# Designing a nanobody against bacterial acylphosphatase

Target, a bacterial acylphosphatase: MPVSHMFISGRVQGVGFRYFVARLASKYSVCGFVRNLANGDVEVYAEGEEKELDEFRSKVKTGPSHALVVRVAENGVPIMSSNFKSFDILEDE

Starting nanobody: QVQLQESGGGLVQAGGSLRLSCAASGSTDRLYTMGWYRQAPGKQREFVAISFSGGTRYAGSVKGRFTISRDNAKNTVYLQMNSLEPEDTAVYYCNVLTNVENYWGQGTQVTVSA

Predicted structure:
């Protein structure tokens, strides 16, 4: 199963980003997690079917209206899925 | 820029063990993931193991035999490889993802003889 593992920089904490991502995950039926990192970034890990995951990735990179996404870092070589059963907002790093 | 220094490769008999290390230096304030990939002759590079803030992931072919660990104070990732088989023979590459880009090591040869 395809995986998207993104690290998002910019004005992305304190602007509803994690809840925005969780709603997208429900809409596109992806599993994984989102969390705030201590360095100010947001980490998103998602597993899903290729088409839905691609749309999820695209929408996540846009961010909610109060966010400013400056950069998104992603792994360049595919990672195989690890069987997440839900999408969770994890505790801050 | 991030520089990666790999070590620990070599020749070992089947059933043996090796431990790979990869130390990251330079602009290391945002190391998101550290991991290992490998490439056997005539094959494409494949995922082996990755360490990130949410945990670890392993390729199915190495799960239970290989263990990835990370020392964040030293910006170093390790791969403990146990119960090695000839099929594990490959060049092992360290990979680091930062907020700037992916960085790859030069690779270290692991050869497992029958």
């Amino acid at each position: 199963m395809p995986v998207s593992h993104m690290f998002i920089s910019g004005r992305v904490q304190g602007v509803g980003f994690r809840y925005f991502v969780a709603r997208l995950a429900s809409k596109y039926s992806v599993c994984g997690f989102v969390r705030n990192l201590a360095n100010g970034d947001v980490e998103v890990y998602a597993e899903g079917e290729e088409k839905e995951l691609d749309e999820f990735r695209s929408k996540v990179k846009t961010g909610p209206s109060h966010a400013l996404v400056v950069r998104v870092a992603e792994n360049g070589v595919p990672i195989m899925s690890s069987n997440f059963k839900s999408f969770d907002i994890l505790e801050d790093e | 820029q991030v520089q990666l220094q790999e070590s620990g490769g070599g020749l070992v008999q089947a059933g043996g063990s090796l431990r790979l290390s990869c130390a990251a230096s330079g602009s290391t304030d945002r190391l998101y993931t550290m991991g290992w990939y490998r490439q056997a002759p005539g094959k494409q590079r494949e995922f082996v193991a990755i360490s990130f803030s949410g945990g670890t992931r392993y390729a199915g072919s190495v799960k239970g035999r290989f263990t990835i660990s990370r020392d964040n104070a030293k910006n170093t990732v390790y791969l403990q490889m146990n119960s090695l088989e000839p099929e594990d023979t490959a060049v092992y590459y360290c990979n680091v993802l930062t907020n700037v880009e992916n960085y790859w090591g030069q690779g270290t040869q692991v050869t497992v003889s029958a």

The starting design covers a β-sheet face that includes target residues His5, Phe7, Asp41 and Ala73 to Asn75, while its framework reaches target Val77 and Ile79. Numbering is sequential along each chain, rather than following an antibody scheme.

All structures and binding effects described here are computed, not measured. Each step mutates the incumbent, the best nanobody so far, and is compared with it.

## CDR3 and CDR1 at the sheet

Step 1. What do p.Leu97Met and p.Thr98Ser do together in CDR3?

Result: Predicted binding is reduced. Leu97 rests against target Phe7, Ala73, Glu74 and Asn75, whereas Thr98 only grazes Ala73. The variant has no reliable pose. Flexible methionine may fit less snugly than branched leucine, but the two mutations cannot be separated.

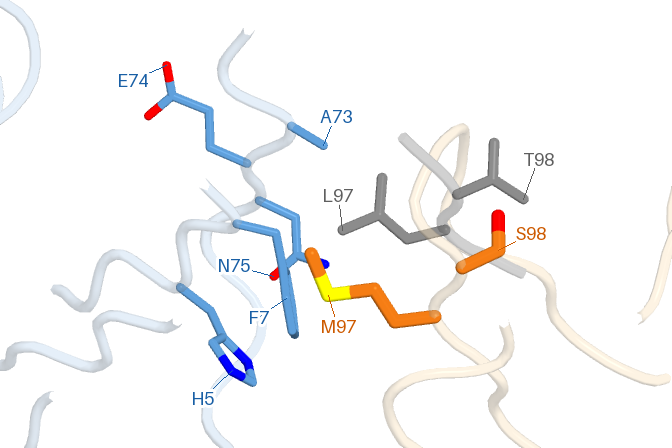
Mutations p.Leu97Met and p.Thr98Ser with target Phe7, Ala73 and Asn75, showing old side chains in gray, new ones in orange and target residues in blue. Here and below, any dashes link polar atoms that lie close in one sampled model; the discussion ignores those that don't recur across predictions.

Step 2. How does p.Leu97His fare alone?

Result: It underperforms in silico, and its placement is uncertain. A flat, polar imidazole probably substitutes poorly for leucine against the nonpolar side chains of target Phe7 and Ala73.

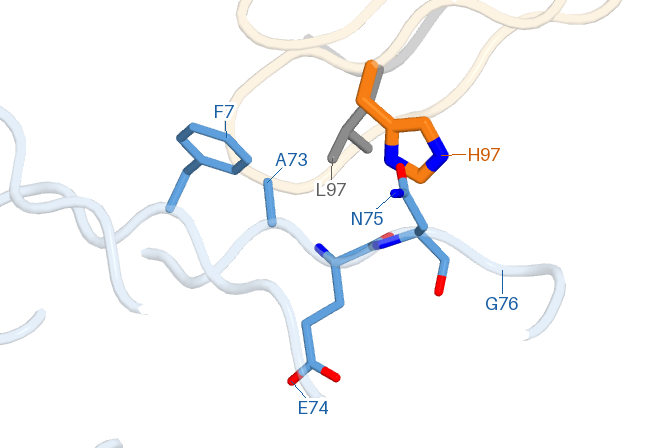
The p.Leu97His variant laid onto the incumbent's pose, with target Phe7, Ala73 and Asn75.

Step 3. What if p.Leu97Lys is paired with p.Arg30Leu in CDR1?

Result: The modelled interface deteriorates, leaving no dependable pose. Leu30 cannot reproduce arginine's salt bridge to target Asp41, and Lys97 brings charge to a nonpolar contact. Either could be responsible.

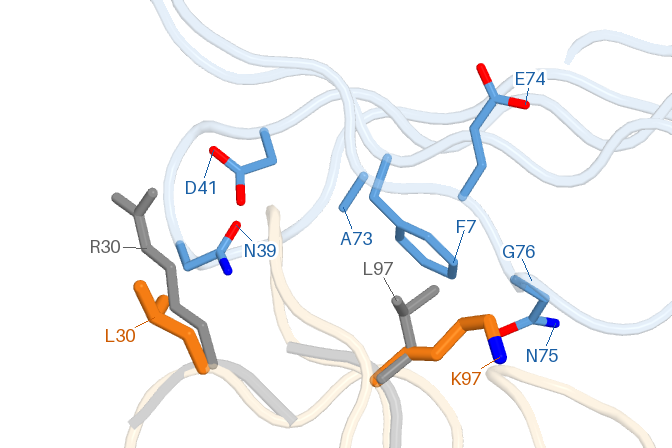
Mutations p.Leu97Lys and p.Arg30Leu laid onto the incumbent's pose, with target Phe7, Asp41 and Ala73.

Step 4. What follows from p.Thr33Tyr in CDR1?

Result: Predicted binding is reduced. The small Thr33 lies against target Phe7, while the tyrosine variant cannot be placed with confidence. The ring may need more room than this position offers.

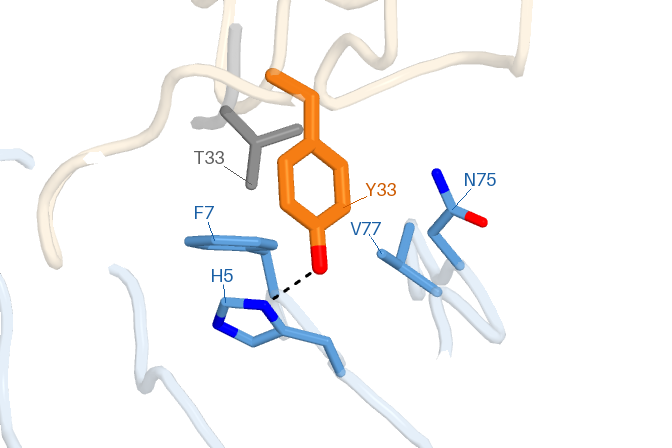
Mutation p.Thr33Tyr with target His5, Phe7, Asn75 and Val77.

Step 5. What about p.Tyr32Gln, next door?

Result: The variant underperforms in silico and has no settled pose. Tyr32 packs against target Phe7, Asp41 and Ala73 and hydrogen-bonds to Ser9 and Asp41. Glutamine can form hydrogen bonds too, but lacks the aromatic surface that probably matters here. The starting design remains the incumbent.

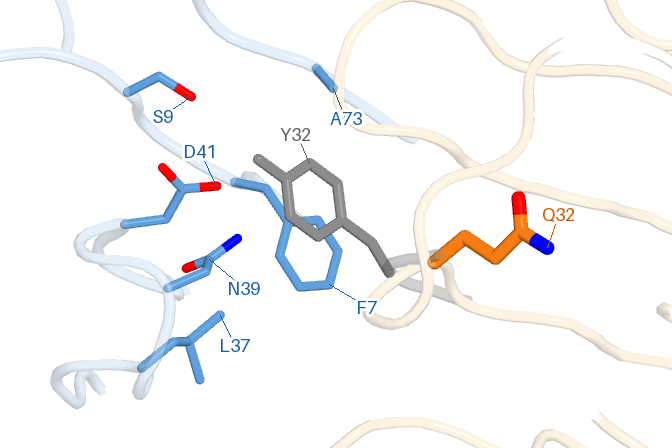
Mutation p.Tyr32Gln with target Phe7, Ser9, Asp41 and Ala73.

## CDR2 and the other loops

Step 6. How does p.Thr33Asp combine with p.Phe52Ile in CDR2?

Result: Predicted binding is improved, and both mutations are kept. Where Thr33 touched target Phe7, Asp33 packs against and hydrogen-bonds to target His5, whose imidazole is a natural partner for a carboxylate. Ile52 meets target Tyr45, replacing phenylalanine's contacts with His5 and Phe33.

The pose also shifts. Binder Arg57 reaches target Ile79, and binder Asn99 bonds to target Asp41. Binder Arg30 and Tyr32 give up their polar links to Asp41, and Tyr32 leaves target Ala73. Neither mutation can claim the gain alone.

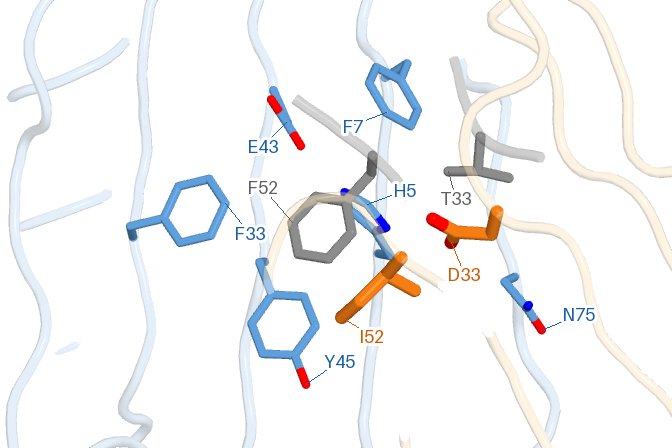
Mutations p.Thr33Asp and p.Phe52Ile with target His5, Phe7, Phe33 and Tyr45.

Step 7. What happens with p.Gly55Leu in CDR2 plus p.Asn99Ser and p.Val100Leu in CDR3?

Result: The trio outperforms the incumbent in silico and replaces it. Leu55 reaches target Asn83, where glycine made no lasting contact. The shorter Ser99 trades a hydrogen bond to target Asp41 for one to Asn39, and rests against Phe7. Leu100, like valine, only skims target Arg71 and Ala73.

Binder Ile52 and Ser53 also gain contact with target His5 and Tyr45, respectively, while binder Arg57 moves from target Ile79 to Ser81. The broader packing plausibly helps, though the credit cannot be divided.

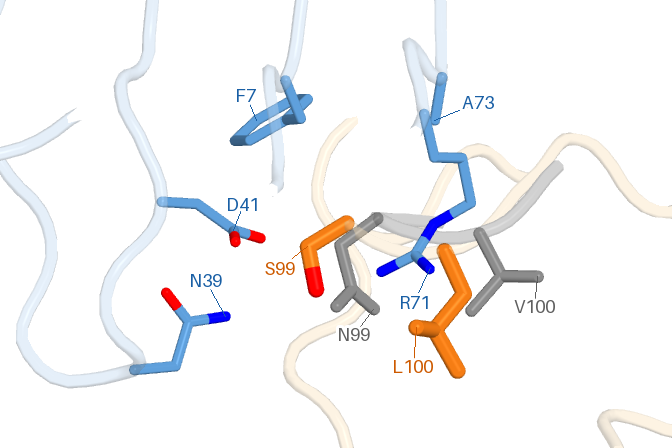
Mutations p.Asn99Ser and p.Val100Leu with target Phe7, Asn39, Asp41 and Arg71.

Step 8. What is the effect of p.Arg30Tyr in CDR1 with p.Ile50Ser in CDR2?

Result: Predicted binding is sharply reduced, with no reliable pose. In the incumbent, Arg30 now forms a salt bridge with target Glu93, and Ile50 lies against target Val77. Tyrosine removes the charge and serine much of the nonpolar surface, so both may contribute.

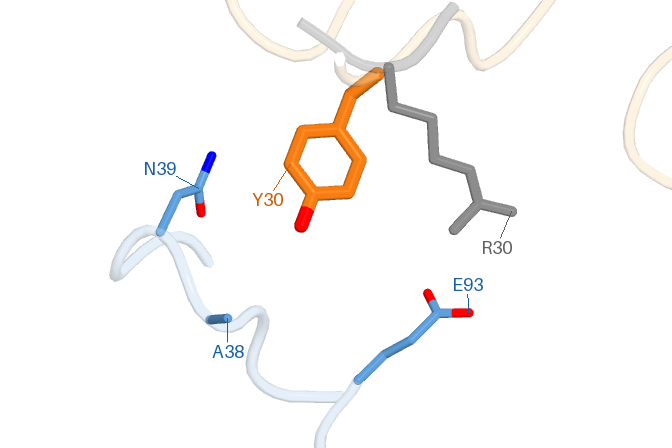
The variant carrying p.Arg30Tyr laid onto the incumbent's pose, with target Ala38, Asn39 and Glu93.

Step 9. How do p.Asp33Gln in CDR1 and p.Leu100Tyr in CDR3 perform?

Result: The modelled interface deteriorates greatly, and the pose becomes uncertain. Asp33 hydrogen-bonds to target His5 and Asn75, an arrangement that longer, neutral glutamine may not reproduce. Leu100 only brushes target Arg71 and Ala73, but tyrosine's bulk could also interfere.

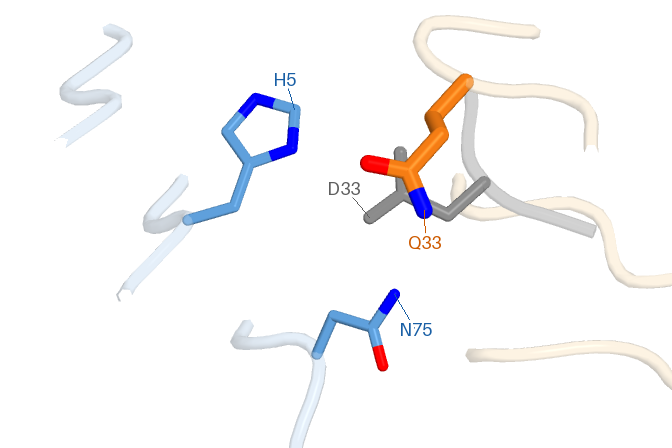
Mutation p.Asp33Gln with target His5 and Asn75.

Step 10. Where does p.Leu31Ile in CDR1 lead?

Result: It underperforms in silico. Neither isomer touches the target consistently, yet binder framework residue Phe47 loses contact with target Ile79. The local contacts do not explain this; branching closer to the backbone might alter the loop's shape.

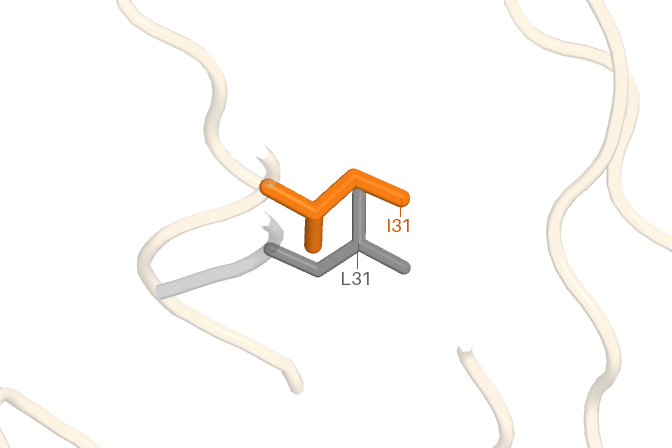
Mutation p.Leu31Ile, with no target residue close enough to be drawn.

## The tip of CDR2 and positions in CDR1 and CDR3

Step 11. What does p.Ser53Leu do in CDR2?

Result: Predicted binding is greatly improved, giving a new incumbent. Serine touches only target Tyr45, whereas leucine packs against both Tyr45 and Phe33. Covering these aromatic rings with a nonpolar side chain probably drives the gain. Binder Leu97 also exchanges target Asn75 for His5, and binder Arg57 stops packing against target Ser81.

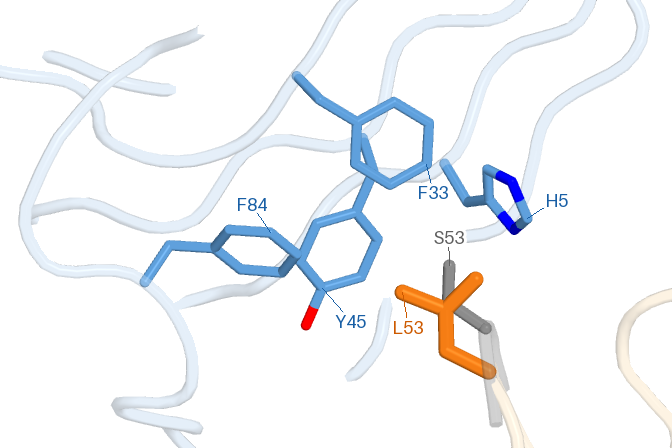
Mutation p.Ser53Leu with target His5, Phe33, Tyr45 and Phe84.

Step 12. What comes of p.Arg30Gln and p.Tyr32Arg in CDR1 together with p.Leu53Tyr?

Result: The combination underperforms badly in silico and yields no trustworthy pose. It replaces binder Arg30, which pairs with target Glu93, binder Tyr32, which rests on target Phe7, and binder Leu53, which covers target Phe33 and Tyr45. With charge and packing altered together, no single cause stands out.

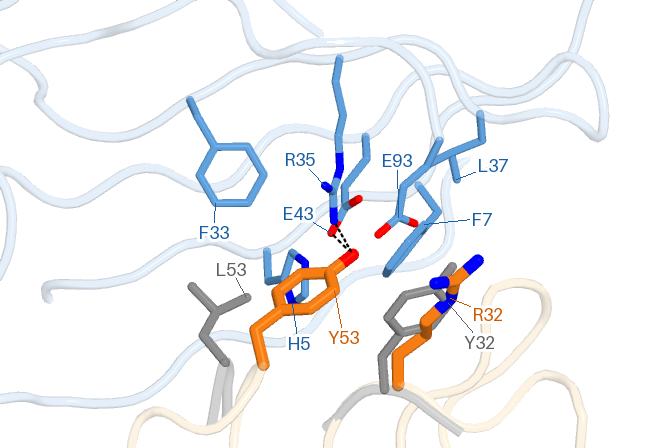
Mutations p.Leu53Tyr and p.Tyr32Arg with target Phe7, Phe33, Arg35 and Glu43.

Step 13. How does the design respond to p.Leu53Gly?

Result: The modelled interface deteriorates severely. Glycine leaves target Phe33 and Tyr45 and merely grazes His5. Binder Arg57 gains contacts with target Tyr45, Glu47 and Ser81, including a salt bridge to Glu47, but loses its bond to Asn83. Binder Leu97 and Ser99 lose target His5 and the bond to Asn39, respectively. The new contacts apparently cannot replace leucine's packing.

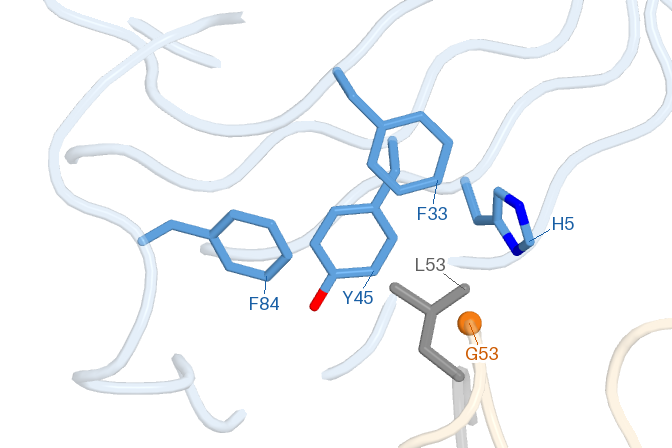
Mutation p.Leu53Gly with target His5, Phe33 and Tyr45.

Step 14. What does p.Leu53Tyr do by itself?

Result: Predicted binding is reduced. Tyrosine keeps target Phe33, packs against His5 and Glu43, and hydrogen-bonds to Arg35 and Glu43. However, it gives up Tyr45, and binder Leu100 loses a backbone hydrogen bond to target Arg71. Fit seems to matter more than added polar contacts. This milder loss suggests that the CDR1 mutations contributed in step 12.

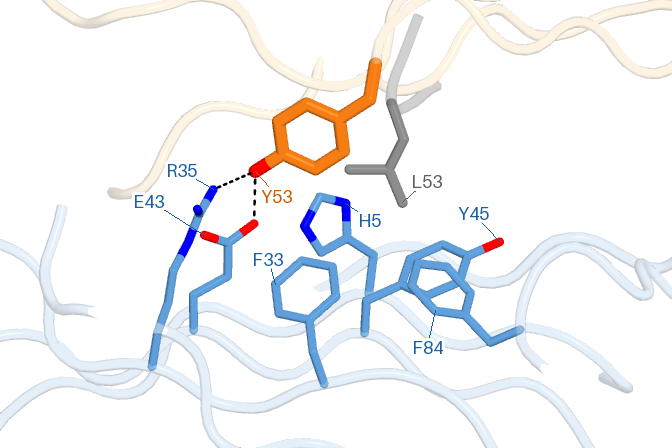
Mutation p.Leu53Tyr with target Phe33, Arg35, Glu43 and Tyr45.

Step 15. How does p.Ser99Trp fare in CDR3?

Result: It underperforms in silico. Tryptophan still touches target Phe7 but lacks serine's hydrogen bond to Asn39. Binder Leu100 now packs against target Arg71 instead of bonding to it through the backbone. The large indole probably disturbs the loop's polar contacts.

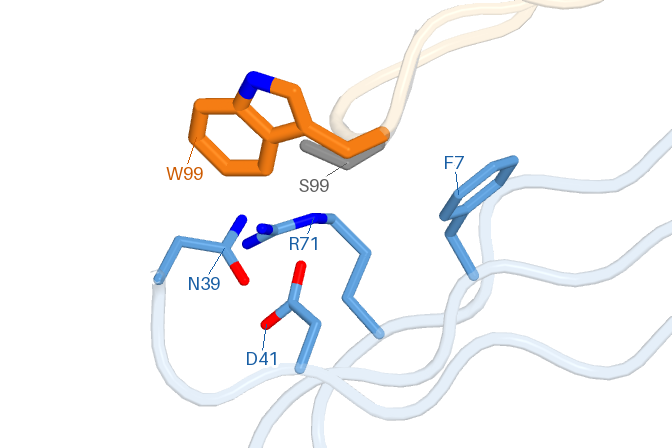
Mutation p.Ser99Trp with target Phe7, Asn39 and Arg71.

Step 16. What about p.Leu53Thr and p.Gly54Arg in CDR2 with p.Leu100Val in CDR3?

Result: Predicted binding is greatly reduced. Thr53 hydrogen-bonds to target Glu43 instead of covering Phe33 and Tyr45. Where glycine had no steady contact, Arg54 pairs with target Glu93 but sits near the like-charged Arg35, and binder Arg30 loses its own bridge to Glu93. Val100 only skims target Arg71 and Ala73, and the backbone bond to Arg71 passes to binder Ser99.

Binder Tyr32 gains a bond to target Asn39, but binder Phe47 and Leu97 lose target Ile79 and His5, respectively. Lost packing and charge repulsion are plausible causes, though neither is isolated.

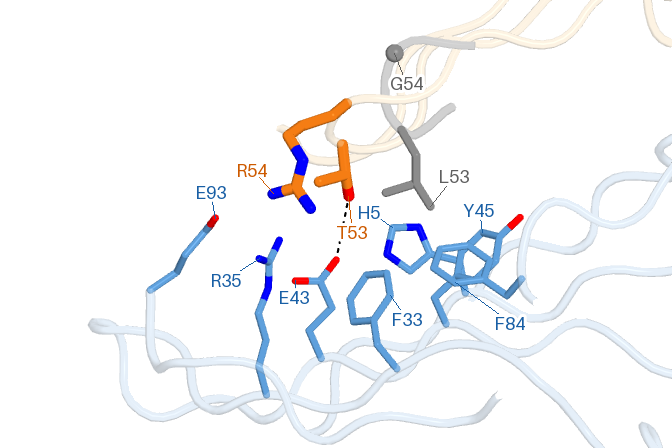
Mutations p.Leu53Thr and p.Gly54Arg with target Phe33, Arg35, Glu43, Tyr45 and Glu93.

## The whole interface

The best design is the incumbent from step 11, carrying p.Thr33Asp, p.Phe52Ile, p.Ser53Leu, p.Gly55Leu, p.Asn99Ser and p.Val100Leu. It far outperforms the start in silico, and its interface is modelled with confidence.

Final nanobody: QVQLQESGGGLVQAGGSLRLSCAASGSTDRLYDMGWYRQAPGKQREFVAISILGLTRYAGSVKGRFTISRDNAKNTVYLQMNSLEPEDTAVYYCNVLTSLENYWGQGTQVTVSA

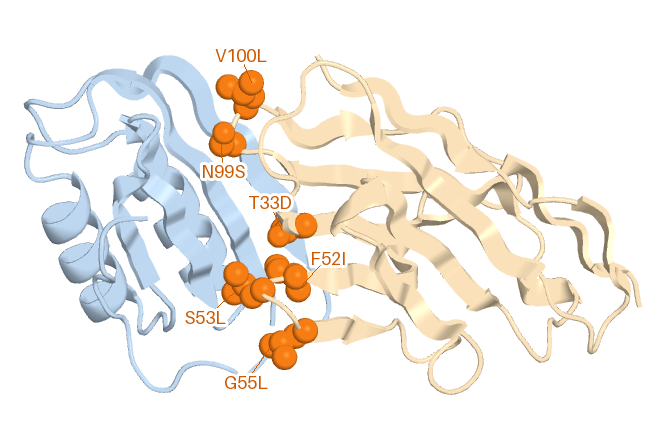
The final complex, with the target in pale blue, the binder in pale orange and side chains that differ from the start as orange spheres.

The predictions favor nonpolar packing on the target's aromatic sheet face. The clearest preference is for binder Leu53 over target Phe33 and Tyr45. Binder Leu97 and aromatic Tyr32 cover target Phe7, binder Ile52 meets target His5 and Tyr45, and binder Phe47 and Ile50 rest on target Val77.

Around this core, the models favor short polar side chains: binder Asp33 for target His5 and Asn75, and binder Ser99 for target Asn39. At the edges, binder Arg30 pairs with target Glu93, and binder Leu55 and Arg57 engage target Asn83. These choices are less certain, since most were changed only in combination and Arg57 was never varied.

The predictions argue against glycine or tyrosine at binder position 53, bulky rings at 33 or 99, and replacing Leu97 or Tyr32 with polar residues. More tentatively, they discourage positive charge near target Arg35. On this surface, extra hydrogen bonds or salt bridges are not expected to make up for lost nonpolar fit.